The target is a helix-turn-helix DNA binding domain protein, or possibly one domain of it, from an unclassified Caudoviricetes virus.

Target sequence: MATVTTKKNMVMLTNITEADRDVLSILALKGRLGYAIRIGRTDGMALAKARQLAEKYNWPEGMKTMKQAERFVLACHAAWKSE

Starting minibinder, 65 residues: MEESAARIFLRKLSDWVEEQPEGYTSEEMREFFSSLMEEFPGEDREIVRAYADFFIEIFEEMDFE

Modelled complex:
């Protein structure tokens, strides 16, 4: 069942699965959230994207703060690495 | 133990991201991808380019700098 590849966007359907796009998003968010936290600023778009993924994966913890979002993203990255 | 170009790319990107515990910038990311592309010849490079372009698009859509 590879139907997801035909709906979204694209042209690169056969090269990038939905799961791989999610992993790429997690890795991108890790960079942006980590940098924003280090310099003491809020990255609202990164936070919003992290919340979308947290809902998709039914993350049970809060997603209100930058550090909460980073915690989620770090957990996803660790889970992906252990697969 | 054959590993696809996409899988190799993701593993190398994951390793690089772990080396940046305090995050990274768009400039650092693009520099990394420029270097990484040299490791993928031929058709494999096109696969990796698609992954990198998608990553860059995600990262920079959130970038206000």
């Amino acid at each position: 069942m590879a139907t997801v590849t035909t709906k979204k966007n694209m042209v690169m359907l056969t090269n990038i699965t939905e799961a791989d796009r999610d992993v790429l998003s997690i890795l991108a968010l890790k960079g942006r959230l980590g940098y924003a936290i280090r310099i003491g600023r809020t990255d609202g778009m990164a936070l919003a994207k992290a919340r979308q993924l947290a809902e998709k994966y039914n993350w049970p913890e809060g997603m209100k703060t930058m550090k909460q979002a980073e915690r989620f993203v770090l957990a996803c990255h660790a889970a992906w690495k252990s697969e | 133990m054959e590993e696809s170009a996409a899988r190799i790319f993701l593993r190398k990107l994951s390793d690089w991201v772990e080396e940046q515990p305090e995050g990274y910038t768009s400039e650092e990311m693009r520099e990394f991808f420029s270097s990484l592309m040299e490791e993928f010849p031929g058709e494999d490079r096109e696969i990796v380019r698609a992954y990198a372009d998608f990553f860059i698009e995600i990262f920079e859509e959130m970038d206000f700098e």

The site is mostly helical. The binder's first and third helices lie against the target stretch from D20 to R32, with the first also reaching target H77, W80 and K81, while a binder loop meets target Y35 and R38. All structures and shifts in binding described here are computed, not measured. Each round changes the running best, which at first is the starting design.

Round 1. Binder L10, in helix 1, rests on target D20, L24 and W80, and binder F55, in helix 3, on target L24, L27 and A28. Should L10M/F55Q be considered a gain-of-binding variant?

Result: No, it is predicted to lose binding. M10 trades target L24 for V23, and Q55 loses target L27. A polar amide probably suits this hydrophobic patch less than a ring does, though either change could be responsible.

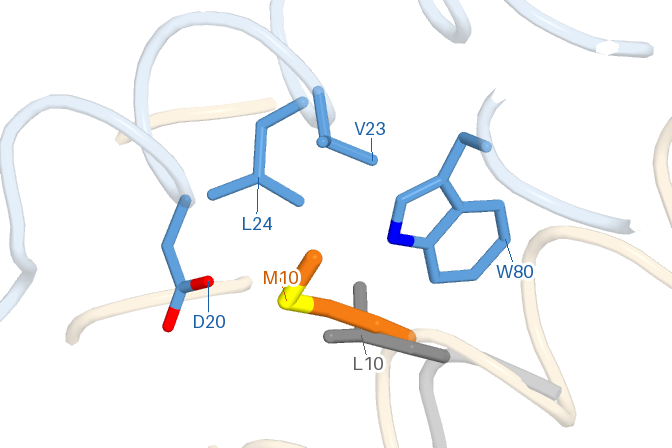
L10M with target D20, V23, L24 and W80, showing the old side chain in gray, the new one in orange and target residues in blue. Each close-up shows one of several predicted models, with close polar atoms joined by dashes; a bond that most other predictions lack is treated as absent in the text.

Round 2. Binder S14, in helix 1, hydrogen-bonds to target H77 and leans on W80. Binder M62, in helix 3, nestles among target L29, R32, M45 and A46. What happens to binding with S14R/M62Q?

Result: Predicted binding decreases. R14 only grazes the target, and Q62 makes no lasting contact. Losing the serine's hydrogen bond, the methionine's hydrophobic fit, or both could explain it.

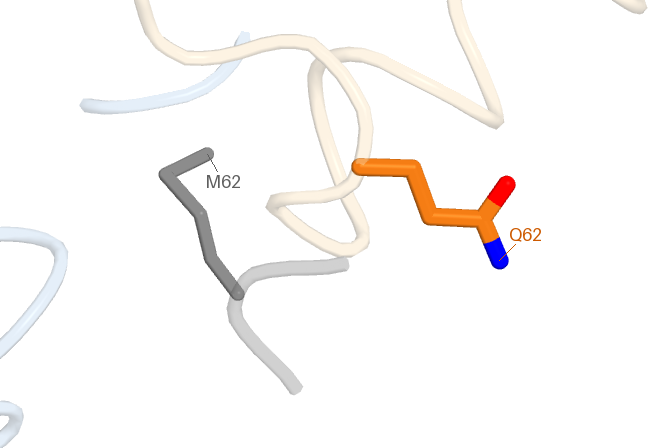
M62Q, with the old binder laid onto the new pose and no target residue near enough to draw.

Round 3. Binder Y51, in helix 3, touches target I16 and L24 and hydrogen-bonds to D20. A turn away, binder F55 covers target L24, L27 and A28. How does Y51L/F55L affect the thermodynamic favourability of binding?

Result: It goes down in the prediction. L51 merely brushes target I16, and L55 misses target L27. Leucine is hydrophobic but seems to lack the reach of the rings.

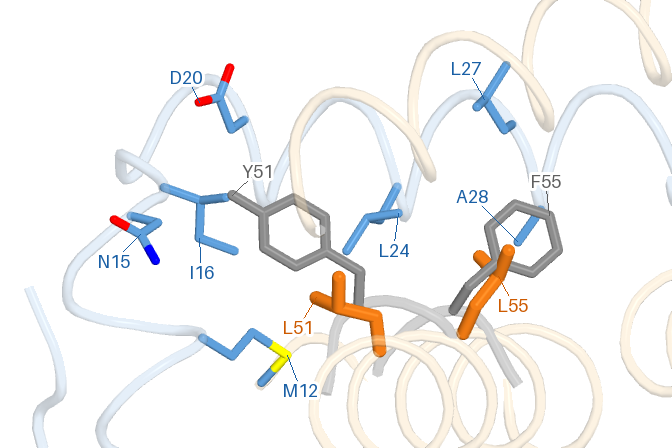
Y51L/F55L with target residues including I16, D20, L24, L27 and A28.

Round 4. Binder S14 meets target H77 and W80, while binder F54, in helix 3, lies against target I16, R21 and L24. How would S14P/F54Y change the interaction?

Result: It would be expected to weaken it. Y54 gains a hydrogen bond to target R21, but P14 touches only target L27, and binder L10 loses its packing. Proline lacks serine's hydroxyl and may also distort helix 1.

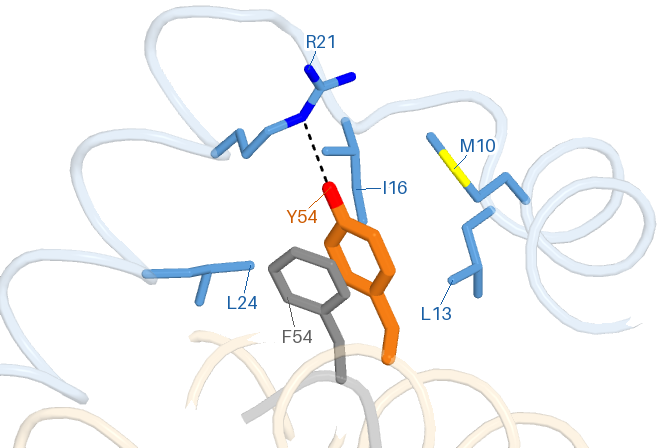
F54Y with target M10, L13, I16, R21 and L24.

Round 5. In the binder's loops, E22 forms a salt bridge with target R38, and F64 touches target M45. Does E22D/F64Y count as a gain-of-binding variant?

Result: No, it is predicted to be about neutral and is not kept. D22 retains a backbone hydrogen bond to target R38 without the salt bridge, and Y64 leaves target M45. Neither lost contact appears essential.

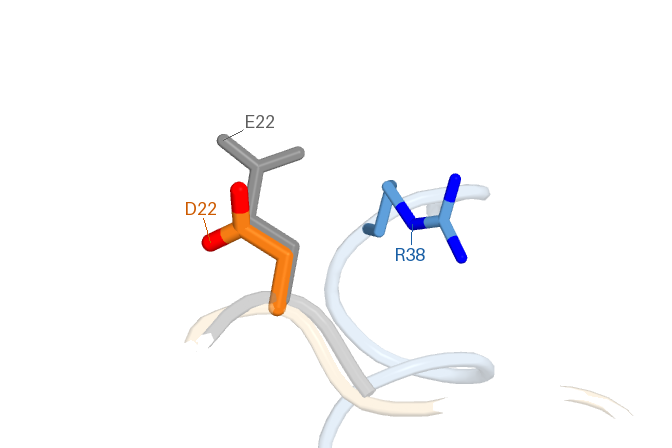
E22D with target R38.

Round 6. Binder Y51 hydrogen-bonds to target D20, and binder F55 spans target L24, L27 and A28. If Y51F/F55Y is introduced, what happens to binding?

Result: Computed binding stays roughly put, so the starting design remains the running best. F51 moves to target A2, V4 and L13. Y55 keeps the old packing and hydrogen-bonds to the backbone of target L27 and A28. Compared with round 3, this suggests that keeping the rings matters more than where the hydroxyl goes.

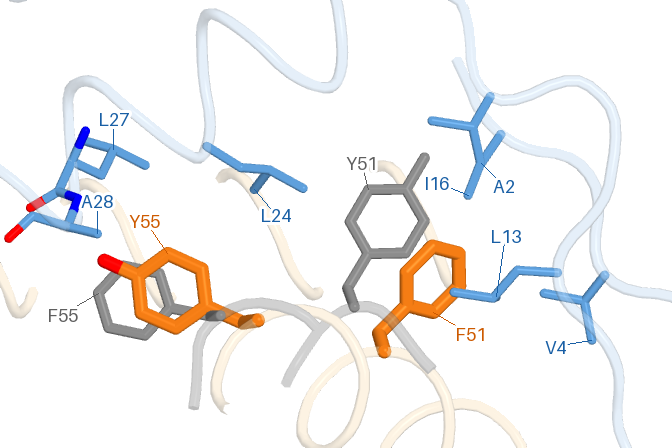
Y51F/F55Y with target A2, V4, L13, I16, L24, L27 and A28.

Round 7. Binder G23, in the loop after helix 1, skims target K30, G31, G34 and Y35. Binder F54 contacts target I16, R21 and L24. How is the favourability of binding affected by G23R/F54E?

Result: It is essentially unaffected in the model, and the pair is set aside. R23 rests on target Y35, and E54 keeps the same neighbours while adding a salt bridge to target R21. Contacts lost by binder V17 and Y24 may offset these gains.

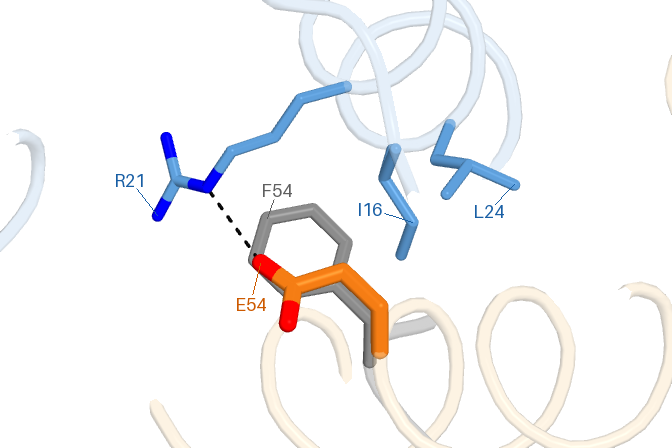
F54E with target I16, R21 and L24.

Round 8. Binder F9, in helix 1, only grazes target L24, and binder E61, in helix 3, scarcely reaches target R32 and M45. How would F9R/E61Q alter the interaction?

Result: It is predicted to weaken it greatly. R9 has no stable target contact, Q61 remains marginal, and binder Y51 loses target D20, although binder R7 gains target W80 and E83. These contacts do not explain so large a drop. Perhaps F9 supports the binder's own fold.

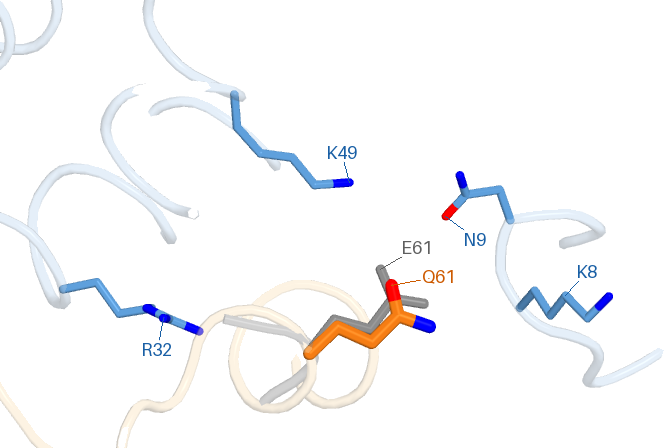
E61Q with target K8, N9, R32 and K49.

Round 9. Neither binder E46, in helix 3, nor E65, at the binder's end, holds onto the target. Should E46A/E65Q be considered a gain-of-binding variant?

Result: Yes, it gains predicted binding and becomes the running best. A46 stays clear of the target, Q65 just brushes target R21, and binder Y51 exchanges target D20 for target L13. The contacts offer little explanation, and neither change can be credited alone.

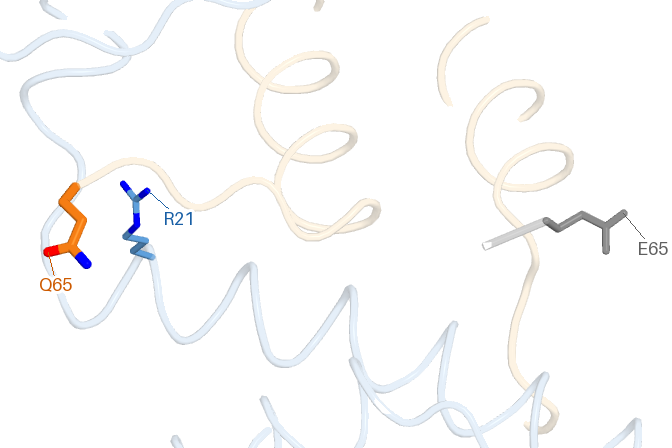
E65Q with target R21, the old binder laid onto the new pose.

Round 10. Binder S14 still hydrogen-bonds to target H77, and binder I47, in helix 3, lightly touches target M12. What happens to binding after S14W/I47M?

Result: Modelled binding decreases. W14 spreads over target V23, L27, H77, W80 and K81, and M47 has no steady partner. The hydrogen bond is gone, and binder L10 loses target L24 and W80, so the bulky ring may be displacing a useful neighbour.

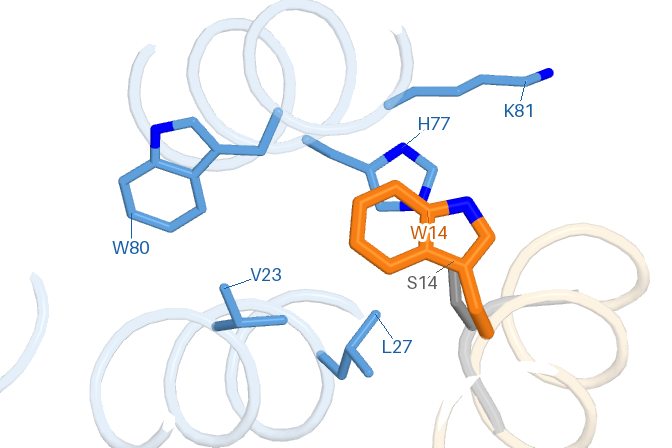
S14W with target V23, L27, H77, W80 and K81.

Round 11. In helix 3, binder I47 skims target M12 and binder E57 has no regular target contact. How does I47L/E57D affect the thermodynamic favourability of binding?

Result: It is predicted to go down. L47 grazes target T14 and D57 stays unengaged, but the pose shifts and binder Y24 loses its backbone hydrogen bond to target G31. Aspartate's poorer fit in helices might contribute.

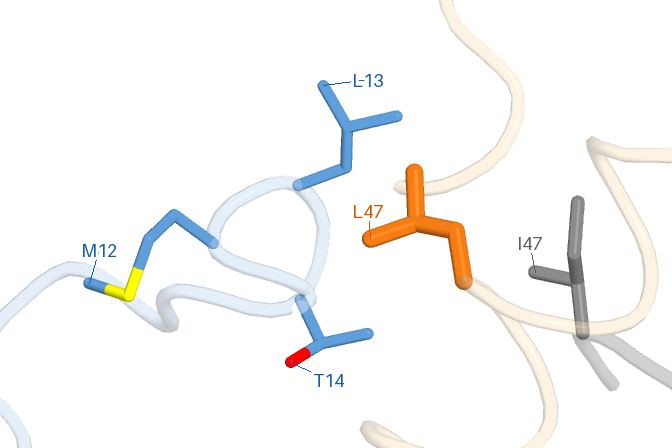
I47L with target M12, L13 and T14.

Round 12. Binder F54 lies on target I16, R21 and L24. Further along helix 3, binder F59 meets target A28 and R32, its backbone hydrogen-bonding to the latter. How would F54A/F59W change the interaction?

Result: It would strengthen it, by prediction, and both changes join the running best. A54 hardly reaches its old partners, W59 keeps the phenylalanine's contacts, and binder Y51 regains its hydrogen bond to target D20. Alanine may give Y51 room, or the broader ring may cover target R32 better.

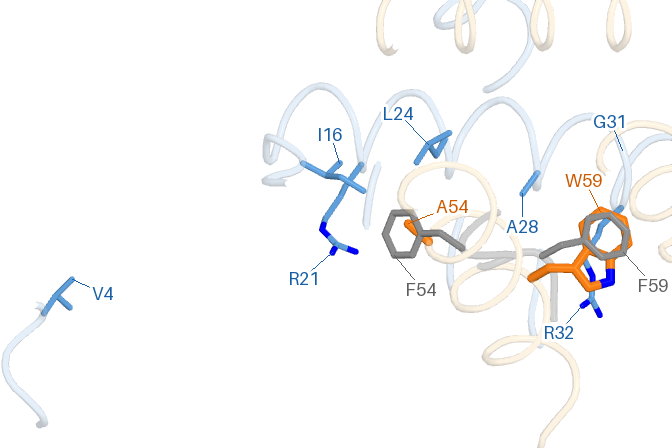
F54A/F59W with target V4, I16, R21, L24, A28, G31 and R32.

Round 13. Binder F9 is at the edge of target L24, while binder F55 sits on target L24, L27 and A28. Is F9L/F55W a gain-of-binding variant?

Result: No, it loses binding in the model. L9 makes no lasting contact, and W55 keeps only target A28. Tryptophan may be too large for this spot, though losing F9 could also matter.

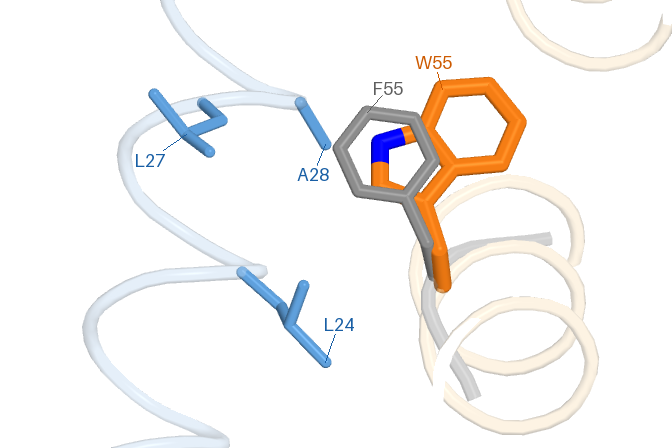
F55W with target L24, L27 and A28.

Round 14. Binder R7, in helix 1, has no steady target partner, and binder I58, in helix 3, presses against target L24 and S25. Suppose R7Y/I58E is introduced: what happens to binding?

Result: Predicted binding decreases sharply. Y7 reaches target W80, and E58 forms salt bridges with target R21 and K49 and a hydrogen bond to S25. These polar links probably cannot repay the cost of placing a charge where a hydrophobic side chain fitted.

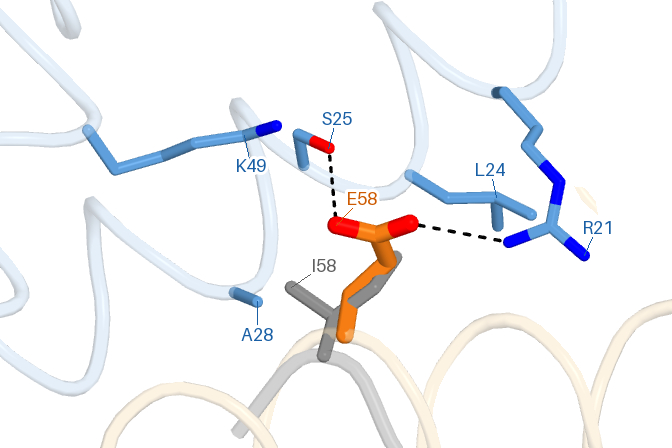
I58E with target R21, L24, S25, A28 and K49.

Round 15. Binder Y24, in the loop, hydrogen-bonds to the backbone of target L27 and G31. Binder D63, in helix 3, forms a salt bridge with target R32. How is the favourability of binding affected by Y24N/D63W?

Result: It goes down steeply in the prediction. N24 loses hold of the target, and W63 lies on target R32 without pairing its charge. Two likely anchors vanish together, so their shares are unknown.

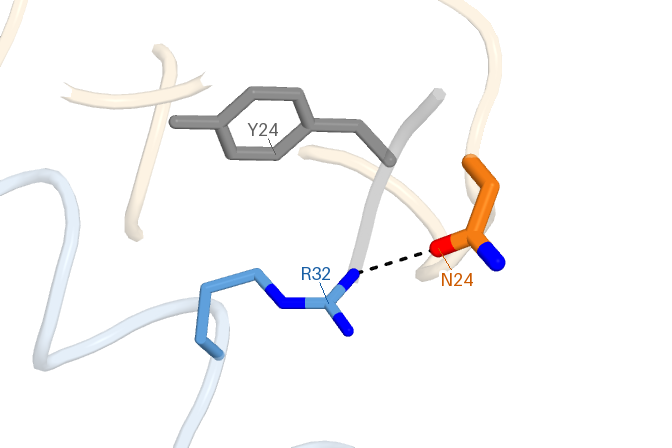
Y24N with target R32, the old binder laid onto the new pose.

Round 16. Binder E22 pairs with target R38, while binder E28, in helix 2, makes no consistent target contact. How would E22G/E28P change the interaction?

Result: It is expected to strengthen it, and the pair enters the running best. G22 gives up the salt bridge, keeps the backbone hydrogen bond to target R38 and adds one to the backbone of target Y35. P28 stays off the target. Glycine may let the loop settle closer, while proline may steady the beginning of helix 2.

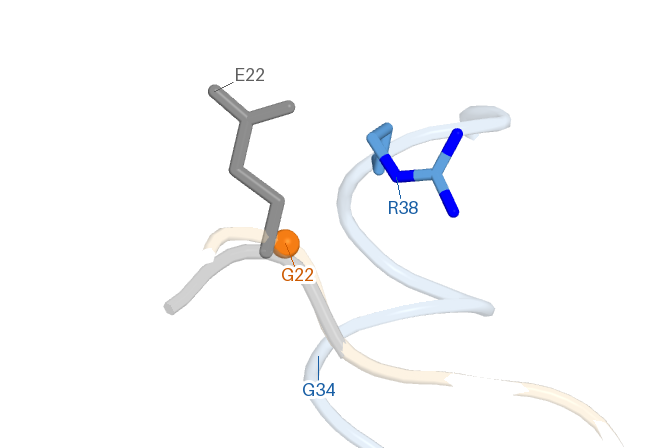
E22G with target G34 and R38.

Round 17. Binder G23 lightly touches the target around G34 and Y35, and binder D63 pairs with target R32. Should G23E/D63E be considered a gain-of-binding variant?

Result: No, a large loss of binding is predicted. E23 rests on target Y35, but binder G22 loses its backbone bond there, and E63 no longer forms the salt bridge. Keeping the charge at binder position 63 seems insufficient when the side chain's length differs.

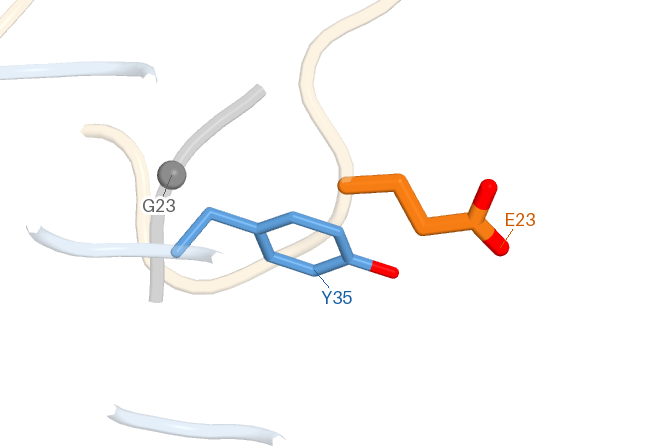
G23E with target Y35, the old binder laid onto the new pose.

Round 18. In helix 1, binder A6 has no firm target contact, while binder E18 touches target H77 and forms a salt bridge with K81. What happens to binding with A6G/E18D?

Result: Computed binding stays about level, and the pair is not kept. G6 remains unengaged. D18 loses the packing but forms salt bridges with both target K30 and K81, plausibly an even trade.

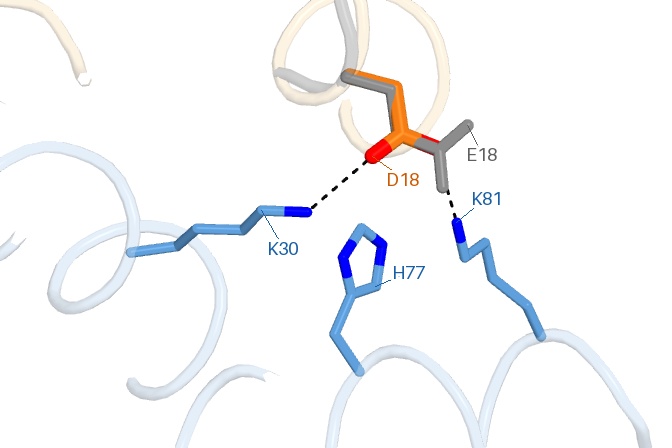
E18D with target K30, H77 and K81.

The best design overall comes from round 16 and carries E22G/E28P/E46A/F54A/F59W/E65Q. It is predicted to bind far better than the start, with a confidently modelled interface.

Final sequence: MEESAARIFLRKLSDWVEEQPGGYTSEPMREFFSSLMEEFPGEDRAIVRAYADAFIEIWEEMDFQ

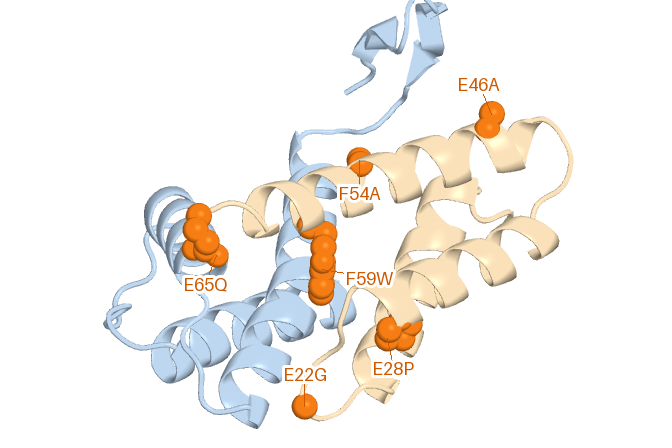
The whole final complex, with the target pale blue, the binder pale orange and side chains that differ from the start as orange spheres.

Because the changes came in pairs, what this target wants at each position is an inference. The predictions favour hydrophobic cover over target L24, L27, A28 and L29, supplied by binder L10, L13 and V17 in helix 1 and F55, I58, W59 and M62 in helix 3. On the binder, they prefer phenylalanine or tyrosine at 51 and 55, while alanine suffices at 54. Around this core they favour well-placed polar links: a small serine at 14 for target H77, an acid at 18 for target K81, glycine at 22 for backbone bonds to target Y35 and R38, tyrosine at 24 for the target backbone, and aspartate at 63 for target R32.

The predictions disfavour designs with glutamine at binder position 55 or 62, leucine or tryptophan at 55, glutamate at 23 or 58, or bulk or proline at 14. Designs replacing binder F9 or I47 also fare worse, although both residues hardly meet the target. Above all, the predictions favour preserving the hydrophobic core and the loop's backbone hydrogen bonds over adding new contacts at their expense.